# Substitutions in a minibinder designed against prephenate dehydrogenase

The starting design was a 91-residue minibinder modelled with two helices against a largely helical site on prephenate dehydrogenase. The target sequence may represent one domain of the enzyme.

Target: MQAIIEKLNENLKVVYRQALDADKKLDELQQQGHGKFASLFTKDAGFGFEAKRFKPYVLDVAADVDALSKSEQLDEEQLKKTVFKLQQLLQLLATFK

Starting design: SEEELEEEEFKIEQEVDSAERVNGLLILLYNLLKVKLKKTKDPEEKKKLKKDIKKIKKKIKKAKKIIAALNKQLKEVRKELKEVRKEEKKN

The two are predicted to dock like this:
Amino acid sequence: MQAIIEKLNENLKVVYRQALDADKKLDELQQQGHGKFASLFTKDAGFGFEAKRFKPYVLDVAADVDALSKSEQLDEEQLKKTVFKLQQLLQLLATFK
Amino acid sequence: SEEELEEEEFKIEQEVDSAERVNGLLILLYNLLKVKLKKTKDPEEKKKLKKDIKKIKKKIKKAKKIIAALNKQLKEVRKELKEVRKEEKKN
């Protein structure tokens, strides 16, 4: 339990920095007249909302991890969903250009 | 150019790091679900856990293939960098 929470938090720090950089790039593209962005993830990704920037998605995962860390019992379904959300962020941010 | 190869090396290194982070999370999740499966008695709950474990195992297999391909690409870029740097020392 503690080991996966630590790993989740470690990766959150990485994606948060990456998200700030990516969102700055998206802001620049919007200012240049490239203002028609699709949402970064479809609802199939499990986030329950749509956004055109990365930061809201990172904060959503951070809230999930915080809830998991405060639970005395492992919620395996929530843990699975949180890992898959973070996986999608790591993958999209790694190839973002 | 050396600068272009260094940029490509950095990009591939970032992709490897991300893929390794994904794989590490998936492996930890896989192990936790395997332990849960051993303790689970309800047949429907066992069926769901087995399905989830199978899906995660497939994701781990894909992640390992991606990491292998990226490391091969990284090795090739580093070889090219070595040759470019060697040629520049001659001049």
């Amino acid at each position: 339990m503690q080991a996966i929470i630590e790993k989740l938090n470690e990766n959150l720090k990485v994606v948060y920095r990456q998200a700030l950089d990516a969102d700055k790039k998206l802001d620049e593209l919007q200012q240049q007249g490239h203002g028609k962005f699709a949402s970064l993830f479809t609802k199939d990704a499990g986030f329950g909302f749509e956004a055109k920037r990365f930061k809201p998605y990172v904060l959503d995962v951070a809230a999930d991890v915080d809830a998991l860390s405060k639970s005395e019992q492992l919620d395996e379904e929530q843990l699975k969903k949180t890992v898959f959300k973070l996986q999608q962020l790591l993958q999209l941010l790694a190839t973002f250009k | 150019s050396e600068e272009e190869l260094e940029e490509e090396e950095f990009k591939i290194e970032q992709e490897v790091d991300s893929a390794e982070r994904v794989n590490g999370l998936l492996i930890l999740l896989y192990n936790l679900l395997k332990v849960k499966l051993k303790k689970t008695k309800d047949p429907e709950e066992k069926k769901k856990l087995k399905k989830d474990i199978k899906k995660i195992k497939k994701k781990i297999k894909k992640a390992k293939k991606i990491i292998a391909a990226l490391n091969k690409q990284l090795k090739e870029v580093r070889k090219e960098l070595k040759e470019v740097r060697k040629e520049e020392k001659k001049n």

The first binder helix supplied most of the nonpolar contact. Its V22, L25, L28, L29 and L32 covered a target surface that included I4, L8, L79, V83, L86 and L90. At one end, binder S18 and R21 hydrogen-bonded to the target's L90 backbone and N11, respectively; at the other, binder K36 formed a salt bridge with target E76. On the second helix, K48 and D52 paired with target E77 and K80, while I56 and K59 rested against target F84.

All structures and effects of sequence changes were inferred from computational prediction, not measured. Each round was compared with the parent sequence, the best design up to that point.

## Round 1

Changing S to L at position 18 and L to M at position 25 gave much lower predicted affinity, and the parent sequence was kept. The variant could not be placed reliably on the target. Leucine cannot make the side-chain hydrogen bond that S18 donated to the target's L90 backbone, and it needs more room. Methionine preserved the nonpolar character of L25, which lay against target K7, L8 and L86. Position 18 therefore seemed the likelier source of trouble, although neither change was isolated.

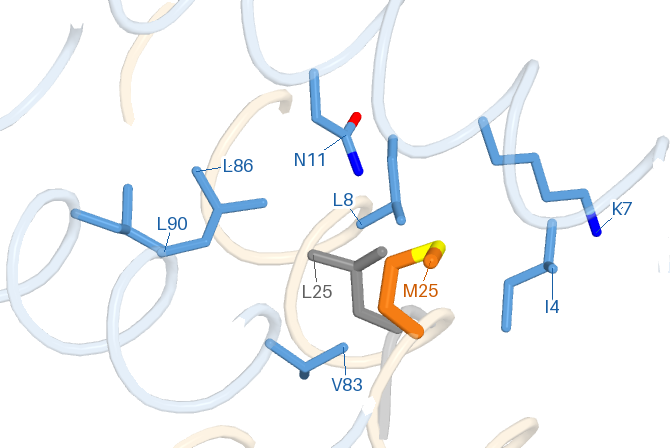
L to M at position 25 near target K7, L8 and L86, with the old side chain gray, the new one orange and target residues blue. Throughout, dashed lines are the polar contacts of just the one model drawn; the text goes by what most predictions agree on, which may be fewer bonds.

## Round 2

Four substitutions were combined: R to K at position 21, L to E at 25, L to Y at 29 and L to I at 32. Predicted affinity fell sharply, and the set was discarded. No dependable binding mode emerged. Glutamate put a charge where L25 had met the target's L8 and L86, and tyrosine added bulk where L29 had met L79, K80 and V83. Either could plausibly have disrupted the nonpolar core.

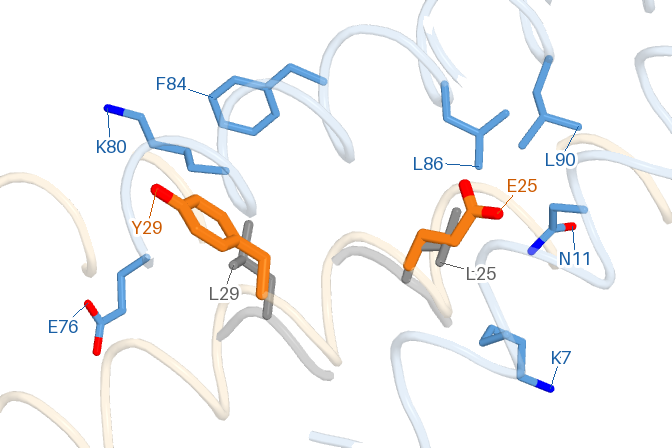
L to E at position 25 and L to Y at 29, overlaid on the earlier pose, with target K7, K80 and L86.

## Round 3

With L to Y at position 25 and K to E at position 59, predicted affinity was far lower, so the parent sequence stood. The modelled placement was uncertain. A rigid tyrosine ring may have fitted poorly in leucine's space between the target helices. Glutamate also offered a shorter aliphatic stretch than K59 had laid against target F84.

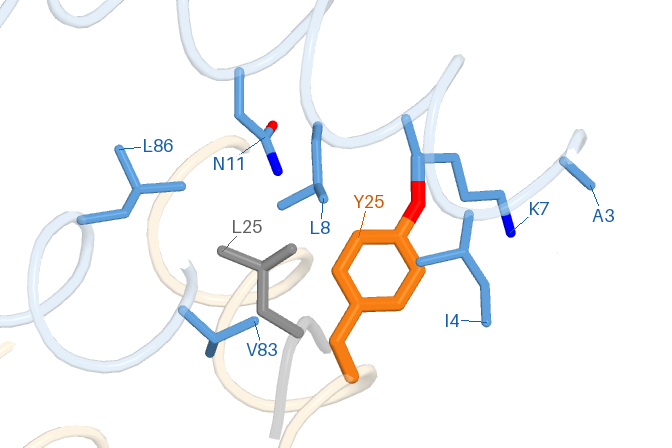
L to Y at position 25 beside target K7, L8 and L86.

## Round 4

The substitutions E to Q at position 15, V to L at 22, L to V at 28 and K to R at 36 lowered predicted affinity greatly and were dropped. Although each was chemically conservative, together they left no credible complex. Binder V22 had sat against target Q87 and L90, where leucine's different branching might have been awkward, but the parent's contacts did not identify a cause.

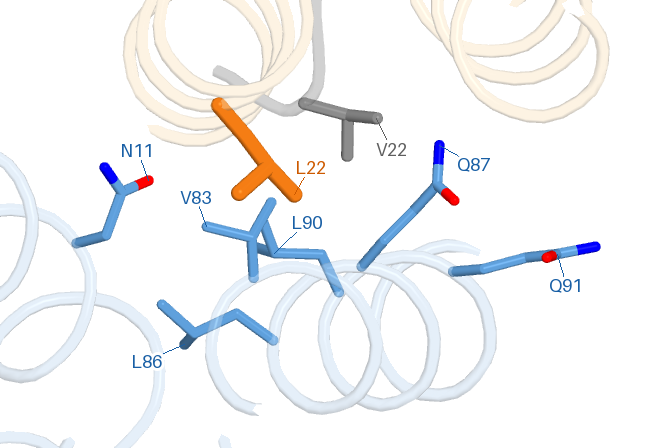
V to L at position 22 beside target Q87 and L90.

## Round 5

This round introduced S to M at position 18, V to T at 22, L to Y at 28 and K to A at 55. The result was a large drop in predicted affinity, and none was retained. Binder M18 lay against target Q18 and L90 in place of serine's hydrogen bond. The more polar T22 kept target Q87 but lost L90, Y28 kept I4 but lost K7, and A55 gave up a faint contact with F84.

The losses spread to unchanged binder residues: R21 released target N11 and L90, and L32 released I4. This suggested that the first helix was seated less well along its length.

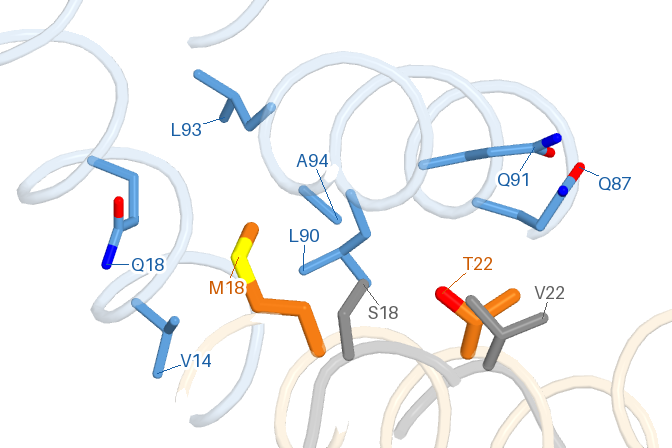
S to M at position 18 and V to T at 22, with target Q18, Q87 and L90.

## Round 6

Replacing E with R at position 15 and G with S at position 24 gave higher predicted affinity, and this variant became the parent sequence. Binder E15 had only grazed target A94, whereas the longer arginine settled against it. S24 came lightly against target K7, where glycine had made no stable contact, and binder K59 gained a hydrogen bond to target Q87. Better coverage at the rim, or replacing a helix-weakening glycine, may have helped; the contributions were not separated.

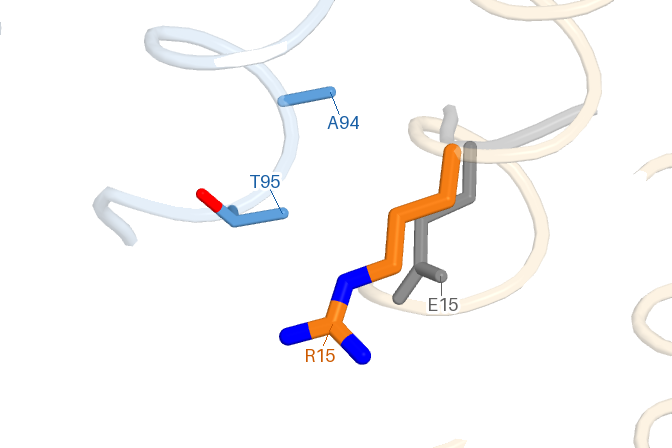
E to R at position 15 beside target A94 and T95.

## Round 7

V to I at position 22, together with K to R at position 59, left predicted affinity about the same, and the parent sequence was retained. Binder I22 kept valine's contacts with target Q87 and L90 and also reached Q91. R59, like lysine, lay on target F84 and hydrogen-bonded to Q87. Preserving a β-branched nonpolar residue at 22 and a long cation at 59 probably explained the tolerance.

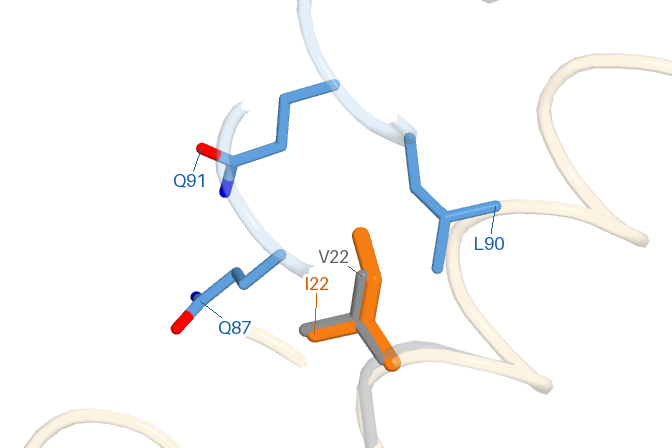
V to I at position 22 with target Q87, L90 and Q91.

## Round 8

K to R at position 48 and D to E at position 52 produced lower predicted affinity and were not carried forward. Binder R48 formed a salt bridge to target E76 as well as E77, while E52 kept the bridge to K80 but no longer packed against it. Elsewhere, binder E45 came near the like-charged target E76, K36 and I56 lost their packing on target E76 and F84, and K59 lost its bond to Q87. The added charge pairing apparently did not compensate for the looser fit.

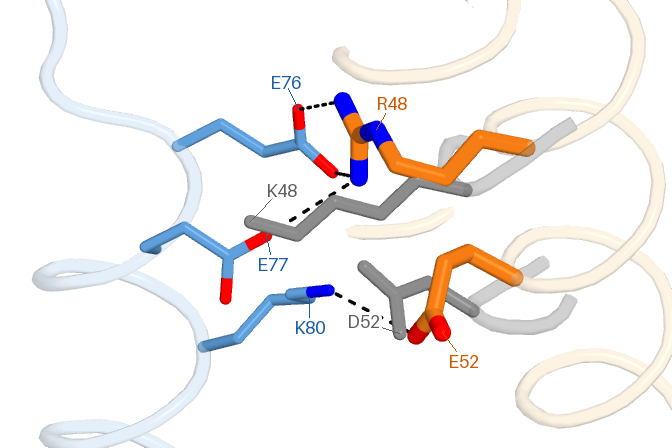
K to R at position 48 and D to E at 52, with target E76, E77 and K80.

## Round 9

The variant carrying S to P at position 18, R to N at 21, L to I at 26 and L to P at 32 had far lower predicted affinity and was set aside. Its position on the target was unresolved. Proline lacks the backbone hydrogen that a helix needs, so both prolines probably distorted the main binding helix. Asparagine was also much shorter than the arginine that had spanned target N11 and L90.

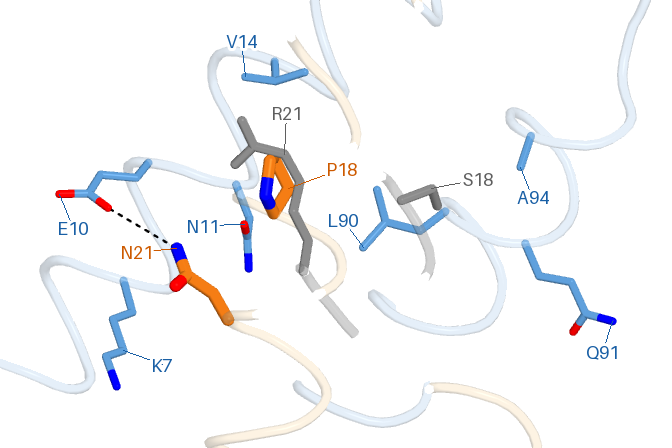
R to N at position 21 and S to P at 18, with target N11, V14 and L90.

## Round 10

Substituting R to K at position 21, L to G at 32, K to Y at 55 and I to L at 56 reduced predicted affinity steeply, leaving the parent sequence in place. No convincing arrangement was found. Glycine removed the side chain that had covered target I4, and lysine lacked the guanidinium group of R21, which had bonded to target N11. Both binder residues at 55 and 56 had touched target F84, so several parts of the interface were disturbed at once.

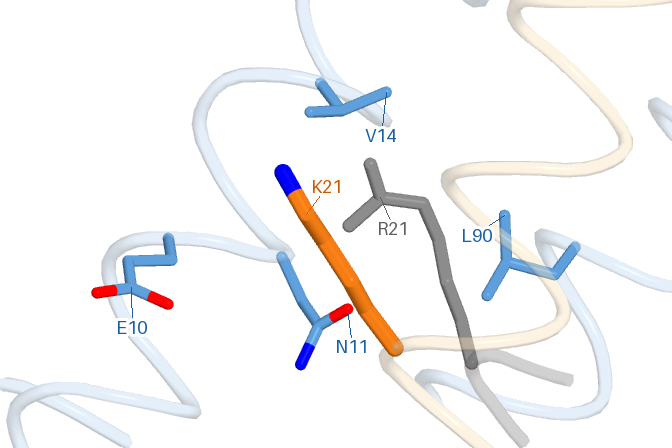
R to K at position 21 beside target N11, V14 and L90.

## Round 11

The changes were L to M at position 25, L to V at 28, E to H at 45 and K to E at 55. Predicted affinity was higher, and all four entered the parent sequence. The flexible M25 kept leucine's contacts with target K7, L8 and L86 and extended to V83 and Q87. V28 retained target I4 and exchanged K7 for A3, while binder S24 gained a hydrogen bond to K7.

On the second helix, H45 hydrogen-bonded to target E76, where glutamate had made no lasting contact. E55 formed a salt bridge with target K80 while staying against F84. Broader packing and better charge matching may both have contributed.

Binder S18 and K59 lost their hydrogen bonds and L29 lost contact with target K80, so these interactions appeared dispensable. M25 and V28 had also been present in rounds 1 and 4, respectively, showing that a poorly performing combination did not rule out its members.

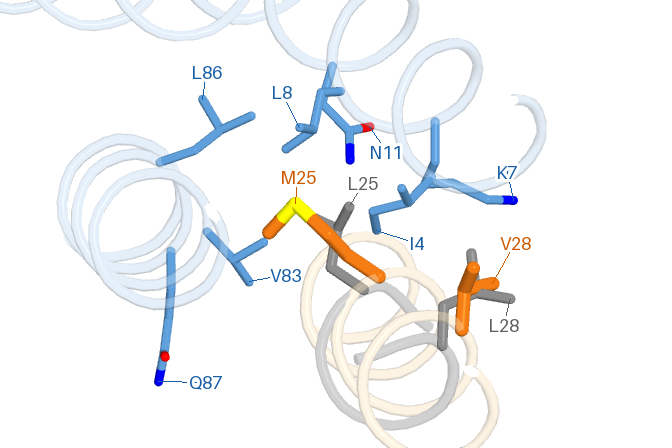
L to M at position 25 and L to V at 28, with target I4, K7, L8, V83 and L86.

## Round 12

Predicted affinity dropped heavily with L to D at position 29, K to R at 36, D to G at 52 and K to E at 59, and the variant was rejected. It had no well-defined binding mode. Aspartate placed a charge where L29 had covered target L79 and V83, which was probably costly. Glycine also removed the salt bridge from binder D52 to target K80 and may have weakened the second helix.

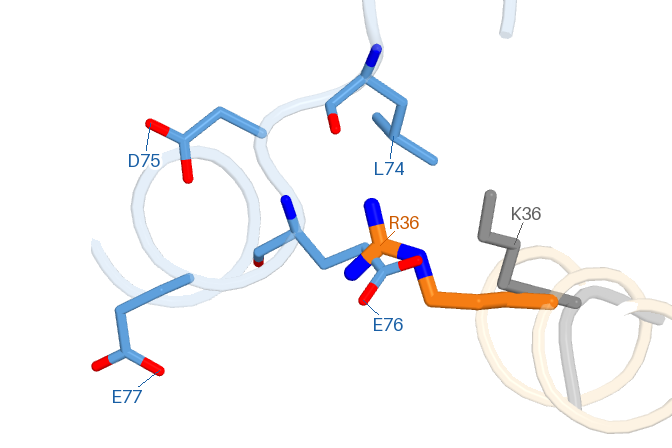
K to R at position 36, overlaid on the earlier pose, with target L74, E76 and E77.

## Round 13

M to W at position 25, L to Y at 29, K to N at 36 and K to L at 59 together gave much lower predicted affinity. The parent sequence was kept. The variant's placement was unreliable, possibly because large rings on successive helical turns crowded the target surface around L8, L79 and V83. Asparagine also could not reproduce the salt bridge from binder K36 to target E76.

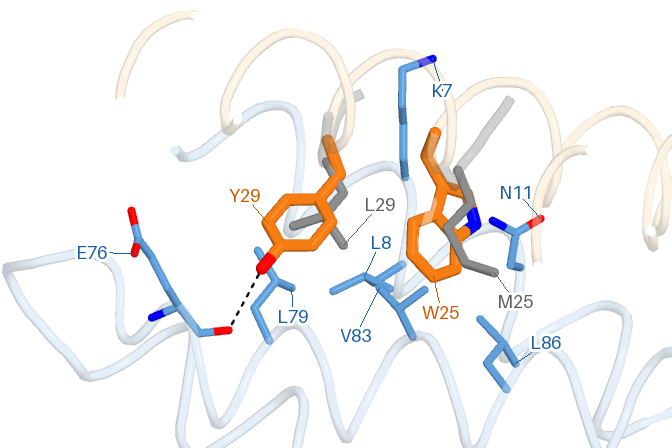
M to W at position 25 and L to Y at 29, with target L8, L79, V83 and L86.

## Round 14

Next came R to I at position 15, M to R at 25, L to D at 32 and L to A at 33. Far lower predicted affinity ruled out this combination. No trustworthy complex was obtained. Binder M25 had faced target L8, V83 and L86, and L32 had faced I4 and L79. Burying charges against these nonpolar residues would be expected to carry a heavy desolvation cost.

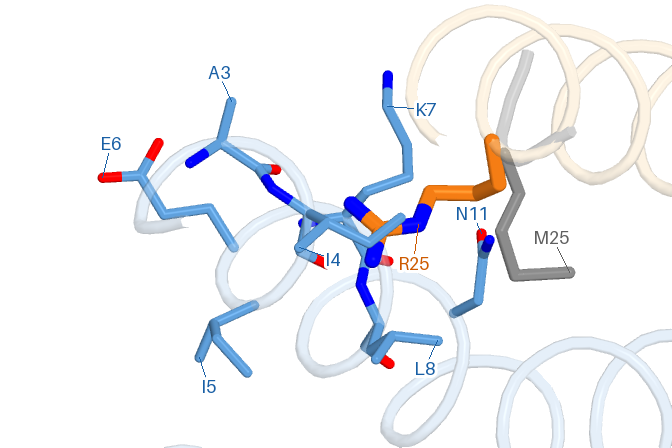
M to R at position 25, overlaid on the earlier pose, with target I4, K7 and L8.

## Round 15

Q to A at position 14 and K to R at position 36 made little difference to predicted affinity and were not adopted. Alanine gave up only a marginal contact with target Q18. Binder R36 preserved the packing and salt bridge with target E76 and added contact with L74, while S18 regained its bond to the target's L90 backbone. This tolerance suggested that R36 had not been the main problem in rounds 4 and 12.

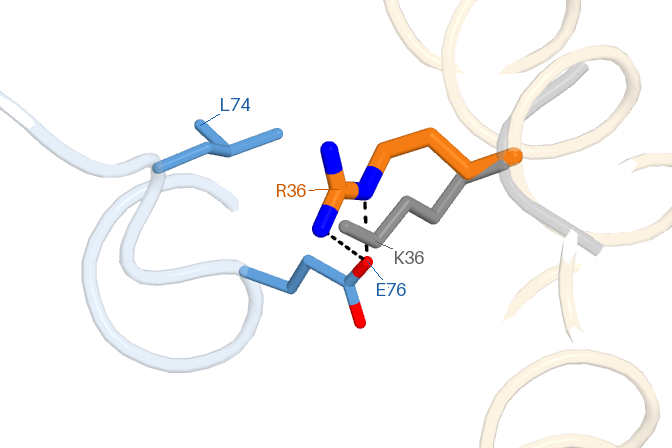
K to R at position 36 with target L74 and E76.

## Round 16

After L to I at position 33 and D to W at position 52, predicted affinity was essentially unchanged, as was the parent sequence. Binder I33 lost leucine's contact with target E76. W52 lay across target E76, L79 and K80, giving up the salt bridge to K80 but removing a negative charge near E77. Binder S18 recovered its hydrogen bond, whereas R21 lost target N11 and L32 lost L79. Gains and losses may have cancelled, and this edge evidently had room for a large ring.

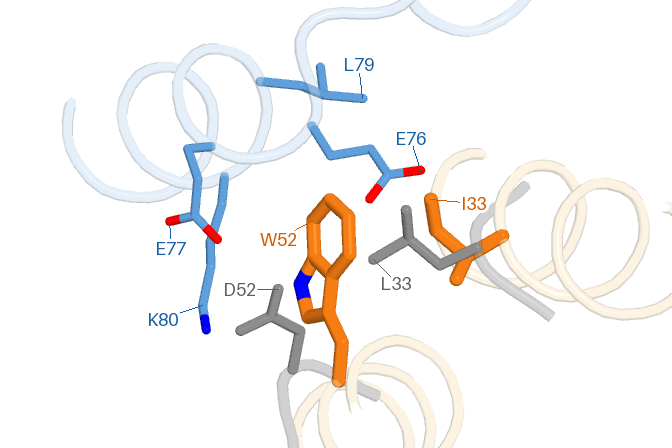
D to W at position 52 and L to I at 33, with target E76, L79 and K80.

## Round 17

This set comprised K to A at position 11, V to A at 22, S to E at 24 and E to N at 55. It yielded much lower predicted affinity and was abandoned. Binder A11 lost a slight contact with target K97, A22 still touched Q87 and L90, and E24 formed a salt bridge with K7. N55 lost the bridge to target K80 and only brushed F84.

Binder R15 gained contacts with target F96 and K97, but M25 lost L8 and V83, and R21 lost L90. New peripheral interactions apparently could not offset weaker central packing.

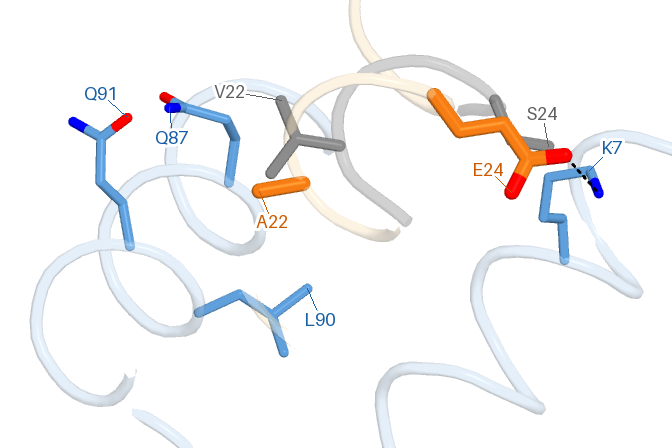
V to A at position 22 and S to E at 24, with target K7, Q87 and L90.

## Round 18

R to W at position 21 and K to P at position 36 caused a large fall in predicted affinity, and neither was kept. The binder shifted on the target. W21 lay against target K7 and L8 instead of N11, V14 and L90, while P36 lost both the packing and the salt bridge with E76. Binder K11 found target Q18 and D21, but R15, V22 and S24 lost their contacts with A94, L90 and K7, respectively. Altering anchors at both ends of the helix may have allowed it to slip.

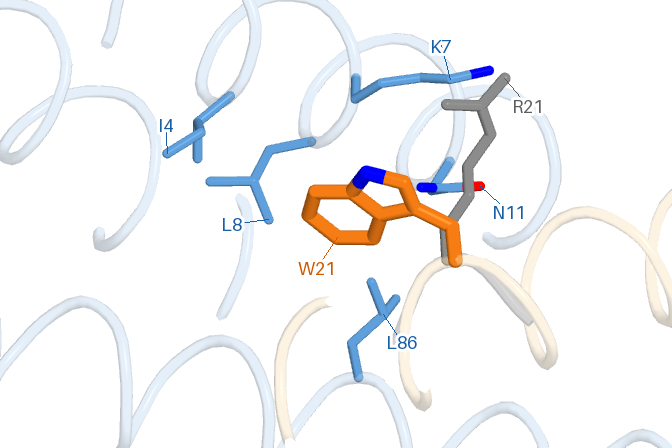
R to W at position 21, with the old binder overlaid on the new pose, beside target K7, L8 and N11.

## Final design

The best design was the variant from round 11, which combined R15 and S24 with M25, V28, H45 and E55. Its modelled interface was confident, and its predicted affinity was far higher than that of the starting design.

Final design: SEEELEEEEFKIEQRVDSAERVNSMLIVLYNLLKVKLKKTKDPEHKKKLKKDIKEIKKKIKKAKKIIAALNKQLKEVRKELKEVRKEEKKN

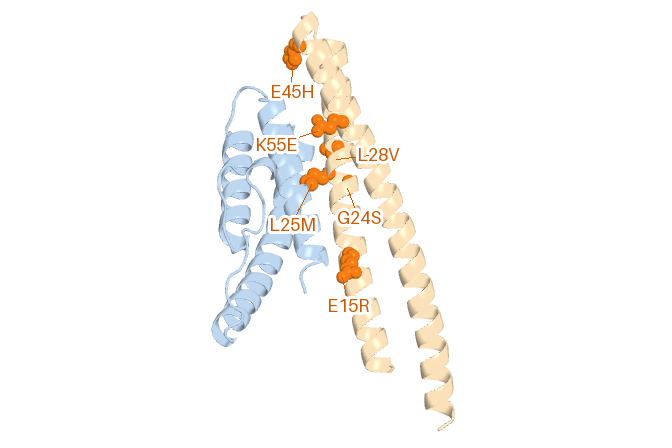
The final complex, with the target pale blue, the binder pale orange and side chains that differ from the start as orange spheres.

## What the predictions favor

The predictions favored a nonpolar stripe of moderate-sized side chains on the first binder helix. It comprised valine or isoleucine at 22 against target Q87 and L90, methionine or leucine at 25 against L8 and L86, valine or leucine at 28 against I4, and leucines at 29 and 32 over V83, L79 and I4.

Around this stripe, the preferred binder residues were arginine at 15 against target A94, serine at 18, arginine at 21 toward N11 and L90, serine at 24 toward K7, and lysine or arginine at 36 toward E76. On the second helix, H45, K48 and E55 complemented target E76, E77 and K80, while I56 and a long cation at 59 covered F84. Position 52 accepted aspartate or tryptophan.

Charges or aromatic rings within the stripe, helical prolines, and replacements of S18 or R21 appeared only in variants with much lower predicted affinity and are best avoided. Extra salt bridges did not rescue variants that lost packing. Because every round combined substitutions, these preferences remain inferences about individual positions.